The target, a helix-turn-helix protein from Negativicutes: MEPNYLEIGKRLQEARKSANMSQQDLANLMNVSSSYVKNTERGGKPSISYLFTVANNCSVSFDWLLTGTHTSLDLKQIPNSNEETEDLLDNLRNILNTADPDIRIWAKVQLQKMFGEYLPAKK

The starting design, a 78-residue minibinder: MRNIRVSAPVGGYRLPVRLSDAGELARYLEVAVAIARENGDPEMERQAVRAREFFAQMGELAELLRRREEERRRREEQ

This is the structural model for those sequences.
């Protein structure tokens, strides 16, 4: 899937306007020049960090900004305060806490493959 | 597919989705990888690639579980 910067720019403008911001208002909020905001809305190449921050501040989803499609995912990006280890542990916890035994078996097998030689054997 | 949610970090944000949606998010993250690459931002590109790969793996898990559920349902109907 390829980026369409003209369409991304249209959605950036739409998001900004729906949040009742001028280009200068958004530039001030983002600590960028108003020329940068203007260029991104005309098909310039925004940074990923800019896209996330616009999505968060204008209450639109990141996937909608990228692709124009958001009805299939229900994605709401969350500012990440977690360390990478915490993200890994949260994913494992969610997978292991499911009621589906096939998922738990799969996850336990992956953990055993990764850490089995470092874990003491217990009866 | 139950209410399992997984997430991975990109660009200072976390992207939580249902396991059943992970494969579609991986496809959309191809756009993020391309944008980061064209920006010349190798750290952001690495983050986007790692997230895309994680969600692609979760999409494969989701598909495996979907097939097992279909097989179980067919056996119960017979």
């Amino acid at each position: 899937m390829e980026p369409n910067y003209l369409e991304i720019g249209k959605r950036l403008q739409e998001a900004r306007k729906s949040a009742n911001m001028s280009q200068q208002d958004l530039a001030n909020l983002m600590n960028v020049s108003s020329s940068y905001v203007k260029n991104t809305e005309r098909g310039g190449k925004p940074s990923i960090s800019y896209l996330f921050t616009v999505a968060n501040n204008c209450s639109v989803s990141f996937d909608w900004l990228l692709t124009g499609t958001h009805t299939s995912l229900d994605l709401k990006q969350i500012p990440n305060s977690n360390e990478e280890t915490e993200d890994l542990l949260d994913n494992l916890r969610n997978i292991l806490n499911t009621a589906d035994p096939d998922i738990r078996i799969w996850a336990k097998v992956q953990l055993q493959k990764m850490f089995g030689e470092y874990l003491p054997a217990k009866k | 597919m139950r209410n399992i949610r997984v997430s991975a970090p990109v660009g200072g944000y976390r992207l939580p989705v249902r396991l059943s949606d992970a494969g579609e998010l991986a496809r959309y993250l191809e756009v993020a990888v391309a944008i980061a690459r064209e920006n010349g931002d190798p750290e952001m590109e690495r983050q986007a690639v790692r997230a895309r790969e994680f969600f692609a793996q979760m999409g494969e898990l989701a598909e495996l579980l979907r097939r097992r559920e279909e097989e179980r349902r067919r056996r119960e109907e017979q």

The site spanned several target helices and a long loop. The binder's two strands lay against target Phe52, the loop around Ile78, and Asn91. Its first helix ran from target Leu73 past Phe62 to Pro3, Tyr5 and Ile48, while its second reached Asp102, Ile103 and Trp106. Every structure and binding outcome described here was computed, and none was measured. Each candidate was built from the best design so far, called the reference, and compared with it.

Were the binder to take on L15G, E38R and N39A, the predicted result would be a large loss of binding. In the reference, strand residue Leu15 rested against target Phe52, Leu75 and Gln77. On the first helix, Glu38 hydrogen-bonded to target Tyr5 and paired with Lys45, and Asn39 bonded to the backbone of Pro46. The candidate had no reliable placement. Removing side chains and reversing a charge could each have hurt.

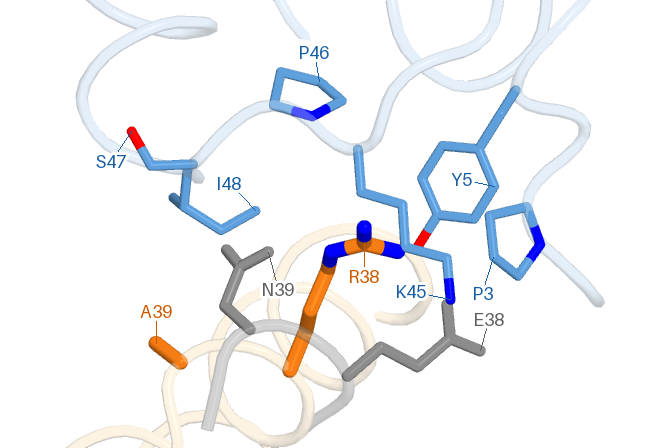
E38R and N39A overlaid on the reference pose near target Tyr5, Lys45 and Pro46, with old side chains gray, new ones orange and target residues blue. Only one of the repeated predictions is pictured each time, with dashes for its possible hydrogen bonds; a bond that most other predictions lack is treated as absent in the text.

For the N39H variant, the interface was predicted to bind worse. Binder His39 lay against target Ser47 but lost the hydrogen bond to the Pro46 backbone. The small amide of asparagine probably reached that backbone more readily than a ring could.

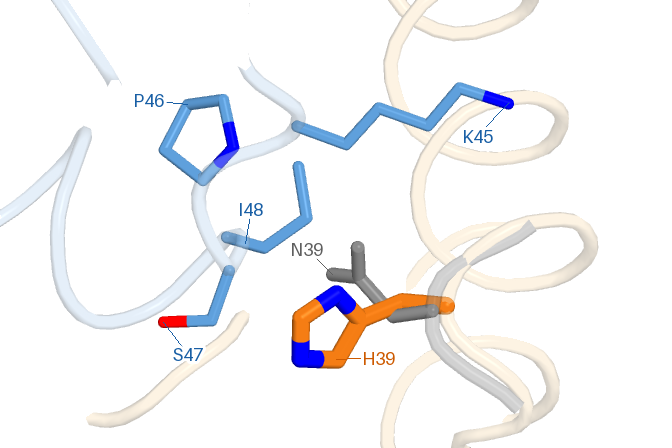
N39H beside target Pro46 and Ser47.

As a variant of the reference, the candidate with R2K, I4A and E38L was a far weaker predicted binder. In the binder's opening loop, Arg2 had formed a salt bridge with target Asp100, and Ile4 had touched Thr98 and Ile103. Lysine kept the charge, but alanine offered less surface, and Leu38 could not hydrogen-bond to target Tyr5. No dependable pose emerged to show which mattered.

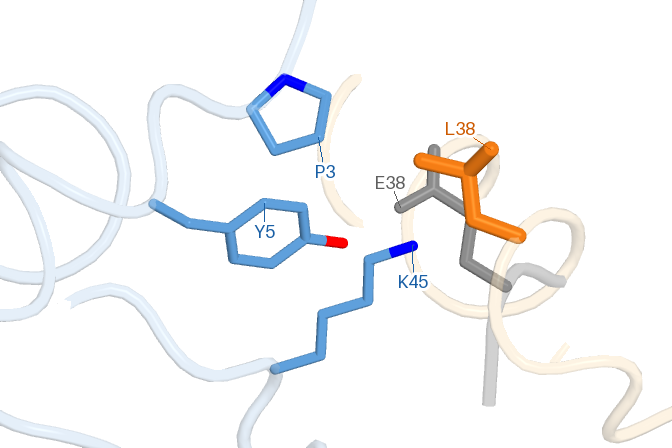
E38L overlaid on the reference pose near target Tyr5 and Lys45.

With I35F, the expected result was a large loss of binding. Ile35, on the binder's first helix, had fitted among target Pro3, Tyr5 and Ile48. The candidate's position was uncertain, but since the edit came alone, the outcome suggested that this hollow suited a branched aliphatic side chain better than a bulky ring.

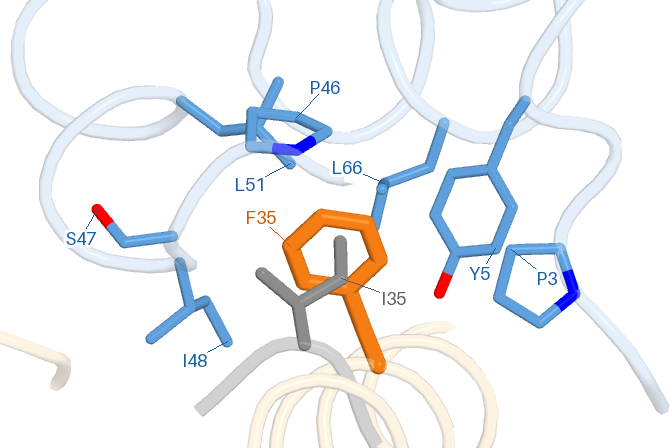
I35F among target Pro3, Tyr5 and Ile48.

For the variant with S7R, V10I and M58L, modelled binding was much worse. On the binder's first strand, Ser7 had bonded through its backbone to target Asn91, and Val10 had met Phe52. Met58, on the second helix, had only grazed target Ile95 and Trp106. Larger strand residues may have crowded the interface, though no trustworthy pose confirmed this.

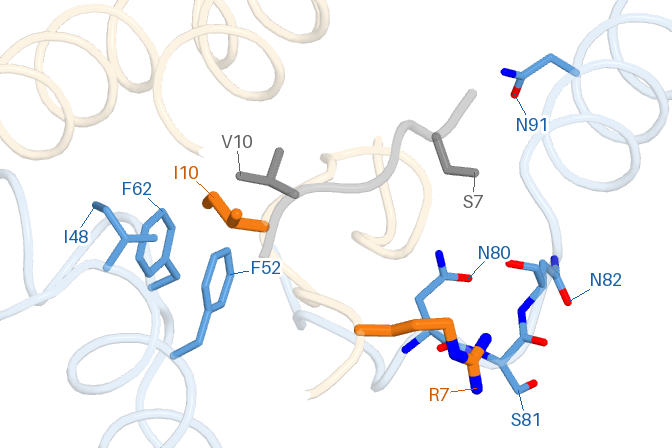
S7R and V10I overlaid on the reference pose near target Phe52 and Asn91.

The candidate carrying I4V and E30F was a much weaker binder in the prediction, and its placement was unresolved. Valine shortened the binder side chain that had met target Thr98 and Ile103. Phenylalanine removed the first-helix carboxylate that had hydrogen-bonded to the backbone of target Met1. Either change could have been responsible.

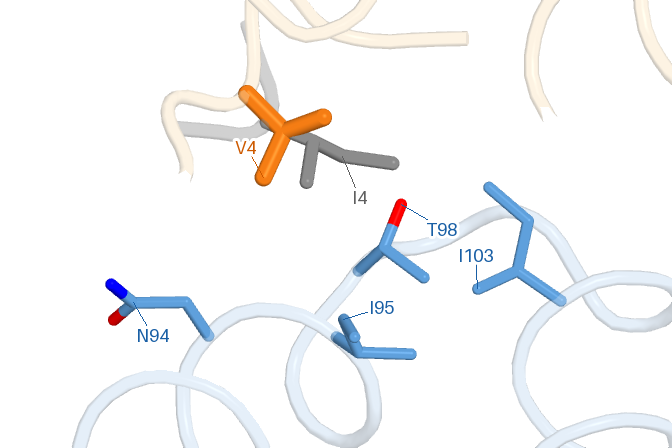
I4V overlaid on the reference pose near target Thr98 and Ile103.

Were the binder to adopt L65Y, the computed result would be essentially no change in binding. Leu65, on the second helix, had touched target Asp102 and Ile103, and tyrosine kept only Ile103. Elsewhere, binder Met58 and Leu61 settled against target Ile95 and Arg72 paired with Asp100, while Ile4 left Ile103. Gains and losses apparently balanced, and the reference stayed unchanged.

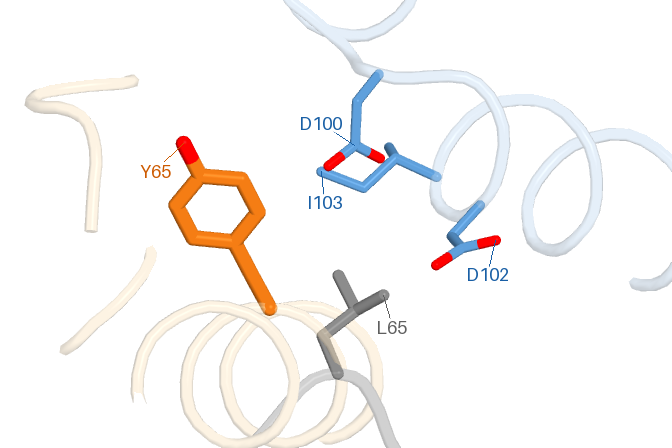
L65Y near target Asp102 and Ile103.

For the D21S variant, the interface was expected to bind far worse. Asp21, early in the binder's first helix, had lain against target Leu73, and with serine the complex could not be placed reliably. That modest contact did not explain so large an effect. Aspartate may also have helped to stabilize the start of the helix.

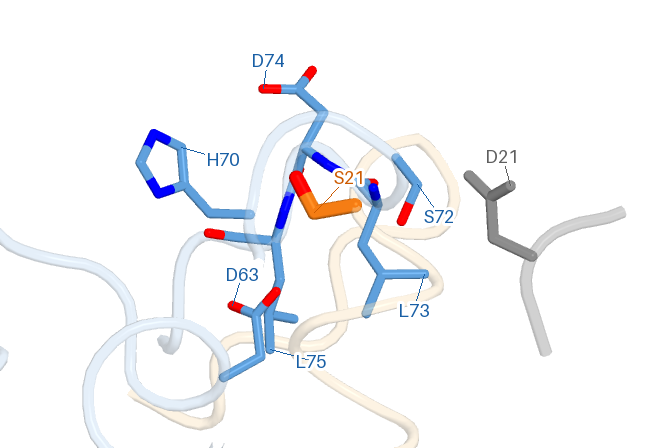
D21S overlaid on the reference pose near target Ser72, Leu73 and Asp74.

As a variant of the reference, L25I with R52L was a far weaker predicted binder. Leu25, on the first helix, had also leaned on target Leu73, whereas Arg52, on the second, had no consistent target partner. Isoleucine branches closer to the backbone and suits helices less well, and R52L removed a charge. Without a credible pose, the cause remained open.

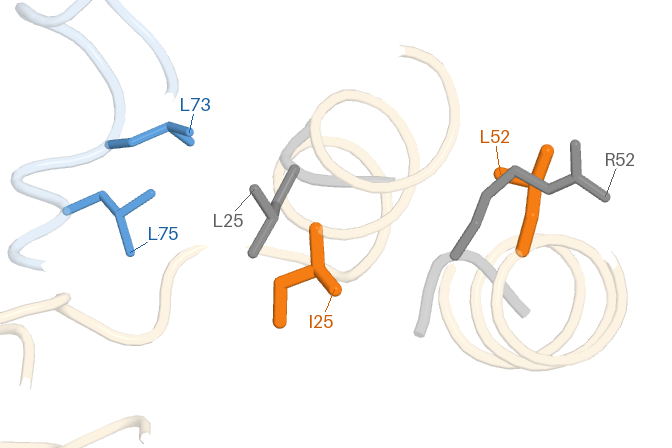
L25I and R52L overlaid on the reference pose, with target Leu73 and Leu75.

With V10A and E38L, the modelled result was a steep loss of binding, and no firm placement. Alanine trimmed the binder side chain facing target Phe52, and leucine removed the charge that had engaged Tyr5 and Lys45. E38L had now appeared in two much weaker candidates, but never by itself.

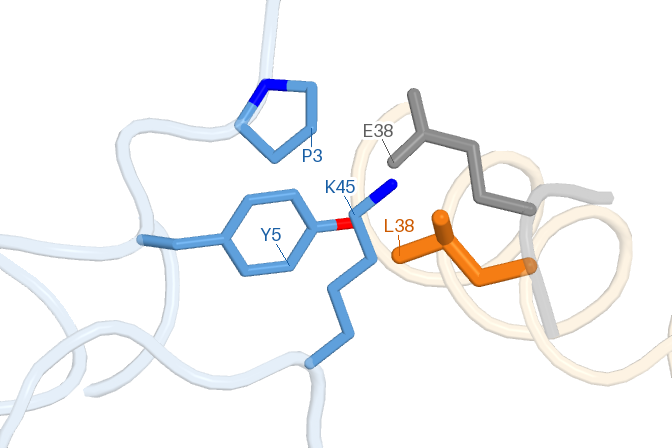
E38L overlaid on the reference pose beside target Pro3, Tyr5 and Lys45.

For the E38D variant, the interface was predicted to bind better, and this candidate became the reference. Binder Asp38 kept both the hydrogen bond and the packing with target Tyr5 but gave up the salt bridge to Lys45, which was evidently dispensable. Binder Ile4 moved from target Ile103 to Asn94, Val6 met Asn91, and Arg14 met Asp87, while Tyr28 lost its hydrogen bond to Thr69. The shorter acid may have let the whole binder sit more favorably.

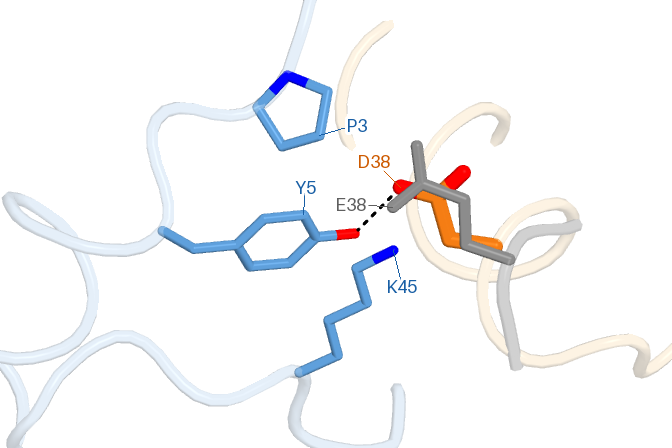
E38D beside target Tyr5 and Lys45.

The candidate with Y13R and L65F was a much weaker computed binder and had no convincing pose. Tyr13, on the binder's second strand, had spread across target Phe52, Asn56, Gln77, Ile78 and Pro79, while Leu65 had touched Ile103. Since position 65 had earlier tolerated a ring, exchanging the broad face of Tyr13 for a flexible, charged chain was the likelier cause.

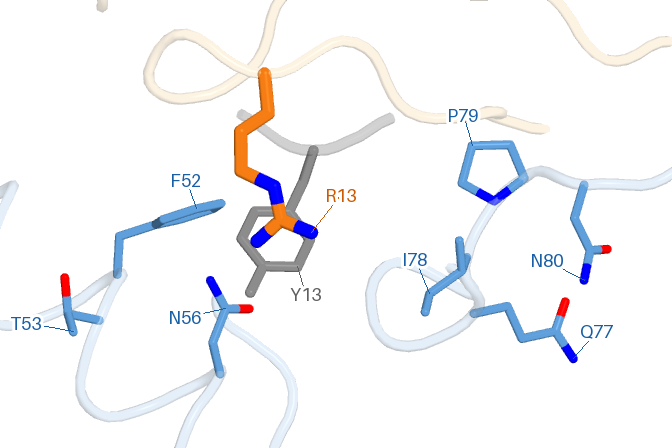
Y13R near target Phe52, Asn56 and Ile78.

Were the binder to take on A8Y and S20R, the predicted result would be an improvement in binding. Ala8, on the first strand, had made no lasting contact, but Tyr8 lay against target Glu84 and Leu88 and hydrogen-bonded to Glu84. Binder position 20, on the first helix, had no steady partner before or after. The contacts pointed to the tyrosine, although it was never tested alone. Both edits entered the reference.

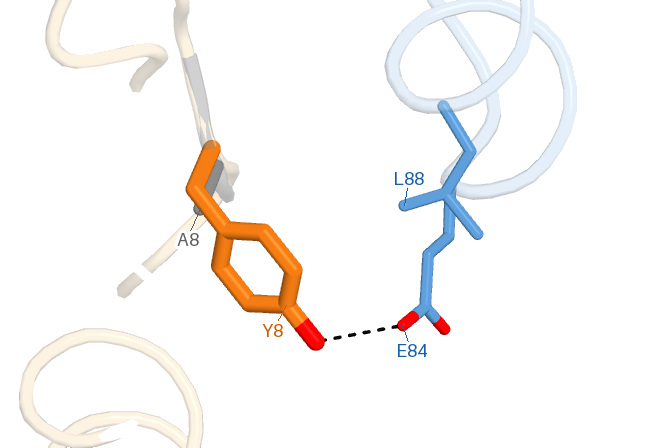
A8Y against target Glu84 and Leu88.

For the variant with R18K, A36Q and M58S, expected binding was far worse. Arg18, on the binder's second strand, had hydrogen-bonded to the backbone of target Ser72. In the helices, Ala36 had just brushed target Ile48, and Met58 had rested on Trp106. Altered hydrogen bonding, crowding and lost hydrophobic surface were all plausible, but the pose was too uncertain to distinguish them.

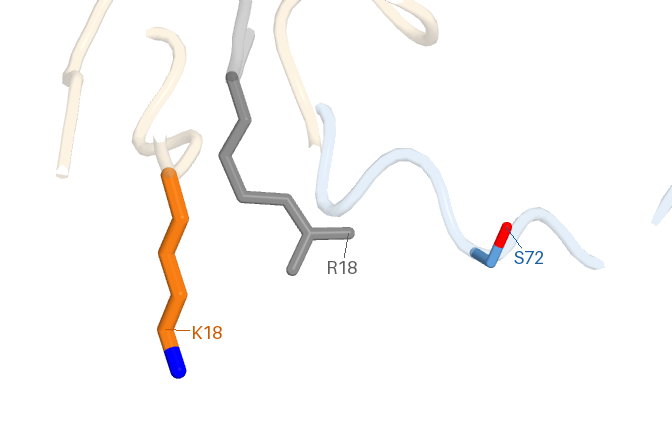
R18K overlaid on the reference pose near target Ser72.

As a variant of the reference, L15A with R27I was a far weaker binder in the model. Where binder Leu15 had met target Phe52, Leu75 and Gln77, alanine scarcely reached Leu75. Nearby Tyr13 gained a hydrogen bond to target Thr53 but lost Asn56 and Ile78, and Ile4 lost Ile95. First-helix position 27 only skimmed target Met1 with either residue. Together with the candidate containing L15G, this suggested that position 15 needed hydrophobic bulk.

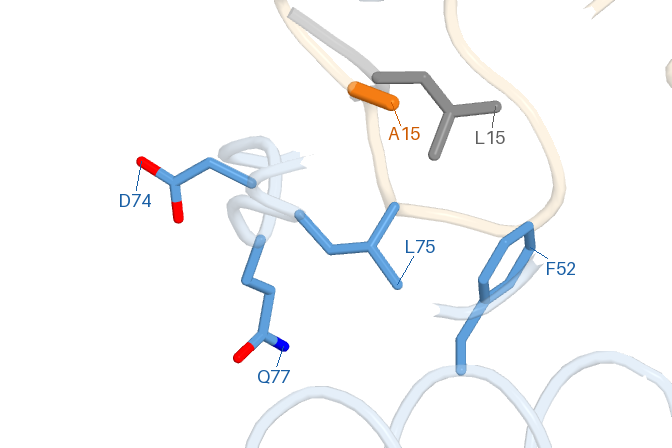
L15A near target Phe52, Leu75 and Gln77.

With P9V, Y28K and V31I, the predicted result was better binding, and all three edits were kept. On the binder's first helix, Tyr28 had lain against target Met1, Asp63, Thr67 and Leu73. Lys28 retained Asp63 and Thr67, formed a salt bridge with Asp63, and hydrogen-bonded to Thr69 and Thr71. Its amine seemed well matched to this oxygen-rich patch, though the edits were not separated. Binder Ile31 kept valine's partners, target Met1, Pro3 and Leu66. On the first strand, Val9 kept target Asp87 and exchanged Glu84 for Ile78. Binder Gly12 shifted its backbone bond from target Asn80 to Ile78, and Tyr8 lost its hydrogen bond to Glu84.

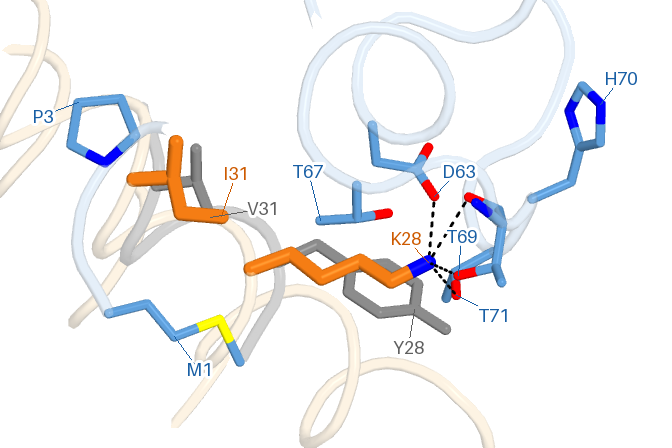
Y28K and V31I near target Met1, Pro3, Asp63, Thr69 and Thr71.

That candidate was the best overall. It carried A8Y, P9V, S20R, Y28K, V31I and E38D, had a confidently modelled interface, and was predicted to bind far better than the starting design.

Its sequence: MRNIRVSYVVGGYRLPVRLRDAGELARKLEIAVAIARDNGDPEMERQAVRAREFFAQMGELAELLRRREEERRRREEQ

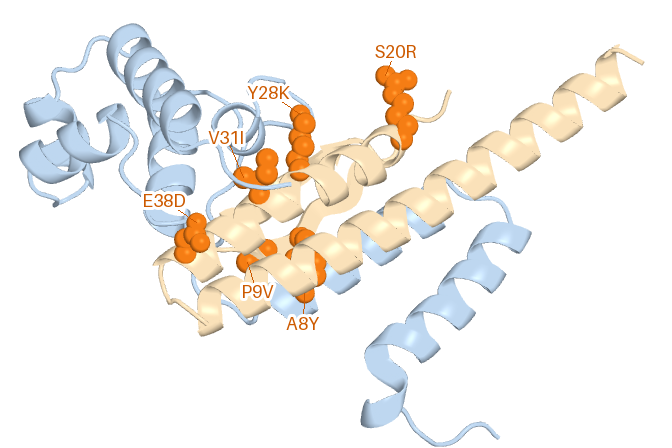
The whole final complex, with the target pale blue, the binder pale orange and the side chains changed from the start as orange spheres.

For this target, the predictions favored a binder strand pairing with the backbone of the loop from Leu73 to Ile78. Hydrophobic side chains flanked that pairing: binder Val10 and Tyr13 at target Phe52, Leu15 at Phe62 and Leu75, and Tyr8 at Leu88. Along the first helix, they favored aliphatic residues at 31 and 35 against target Pro3, Leu66 and Ile48, a lysine at 28 facing Asp63, a short acid at 38 for Tyr5, and asparagine at 39 for the Pro46 backbone. The second helix added leucines against target Ile95, Ile103 and Trp106, with position 65 tolerating tyrosine.

The clearest edits to avoid in these predictions were I35F, D21S and N39H, each tested alone. Shrinking binder Leu15, replacing Tyr13 with arginine and removing the acid at 38 also looked unfavorable, although those changes were only seen alongside other edits.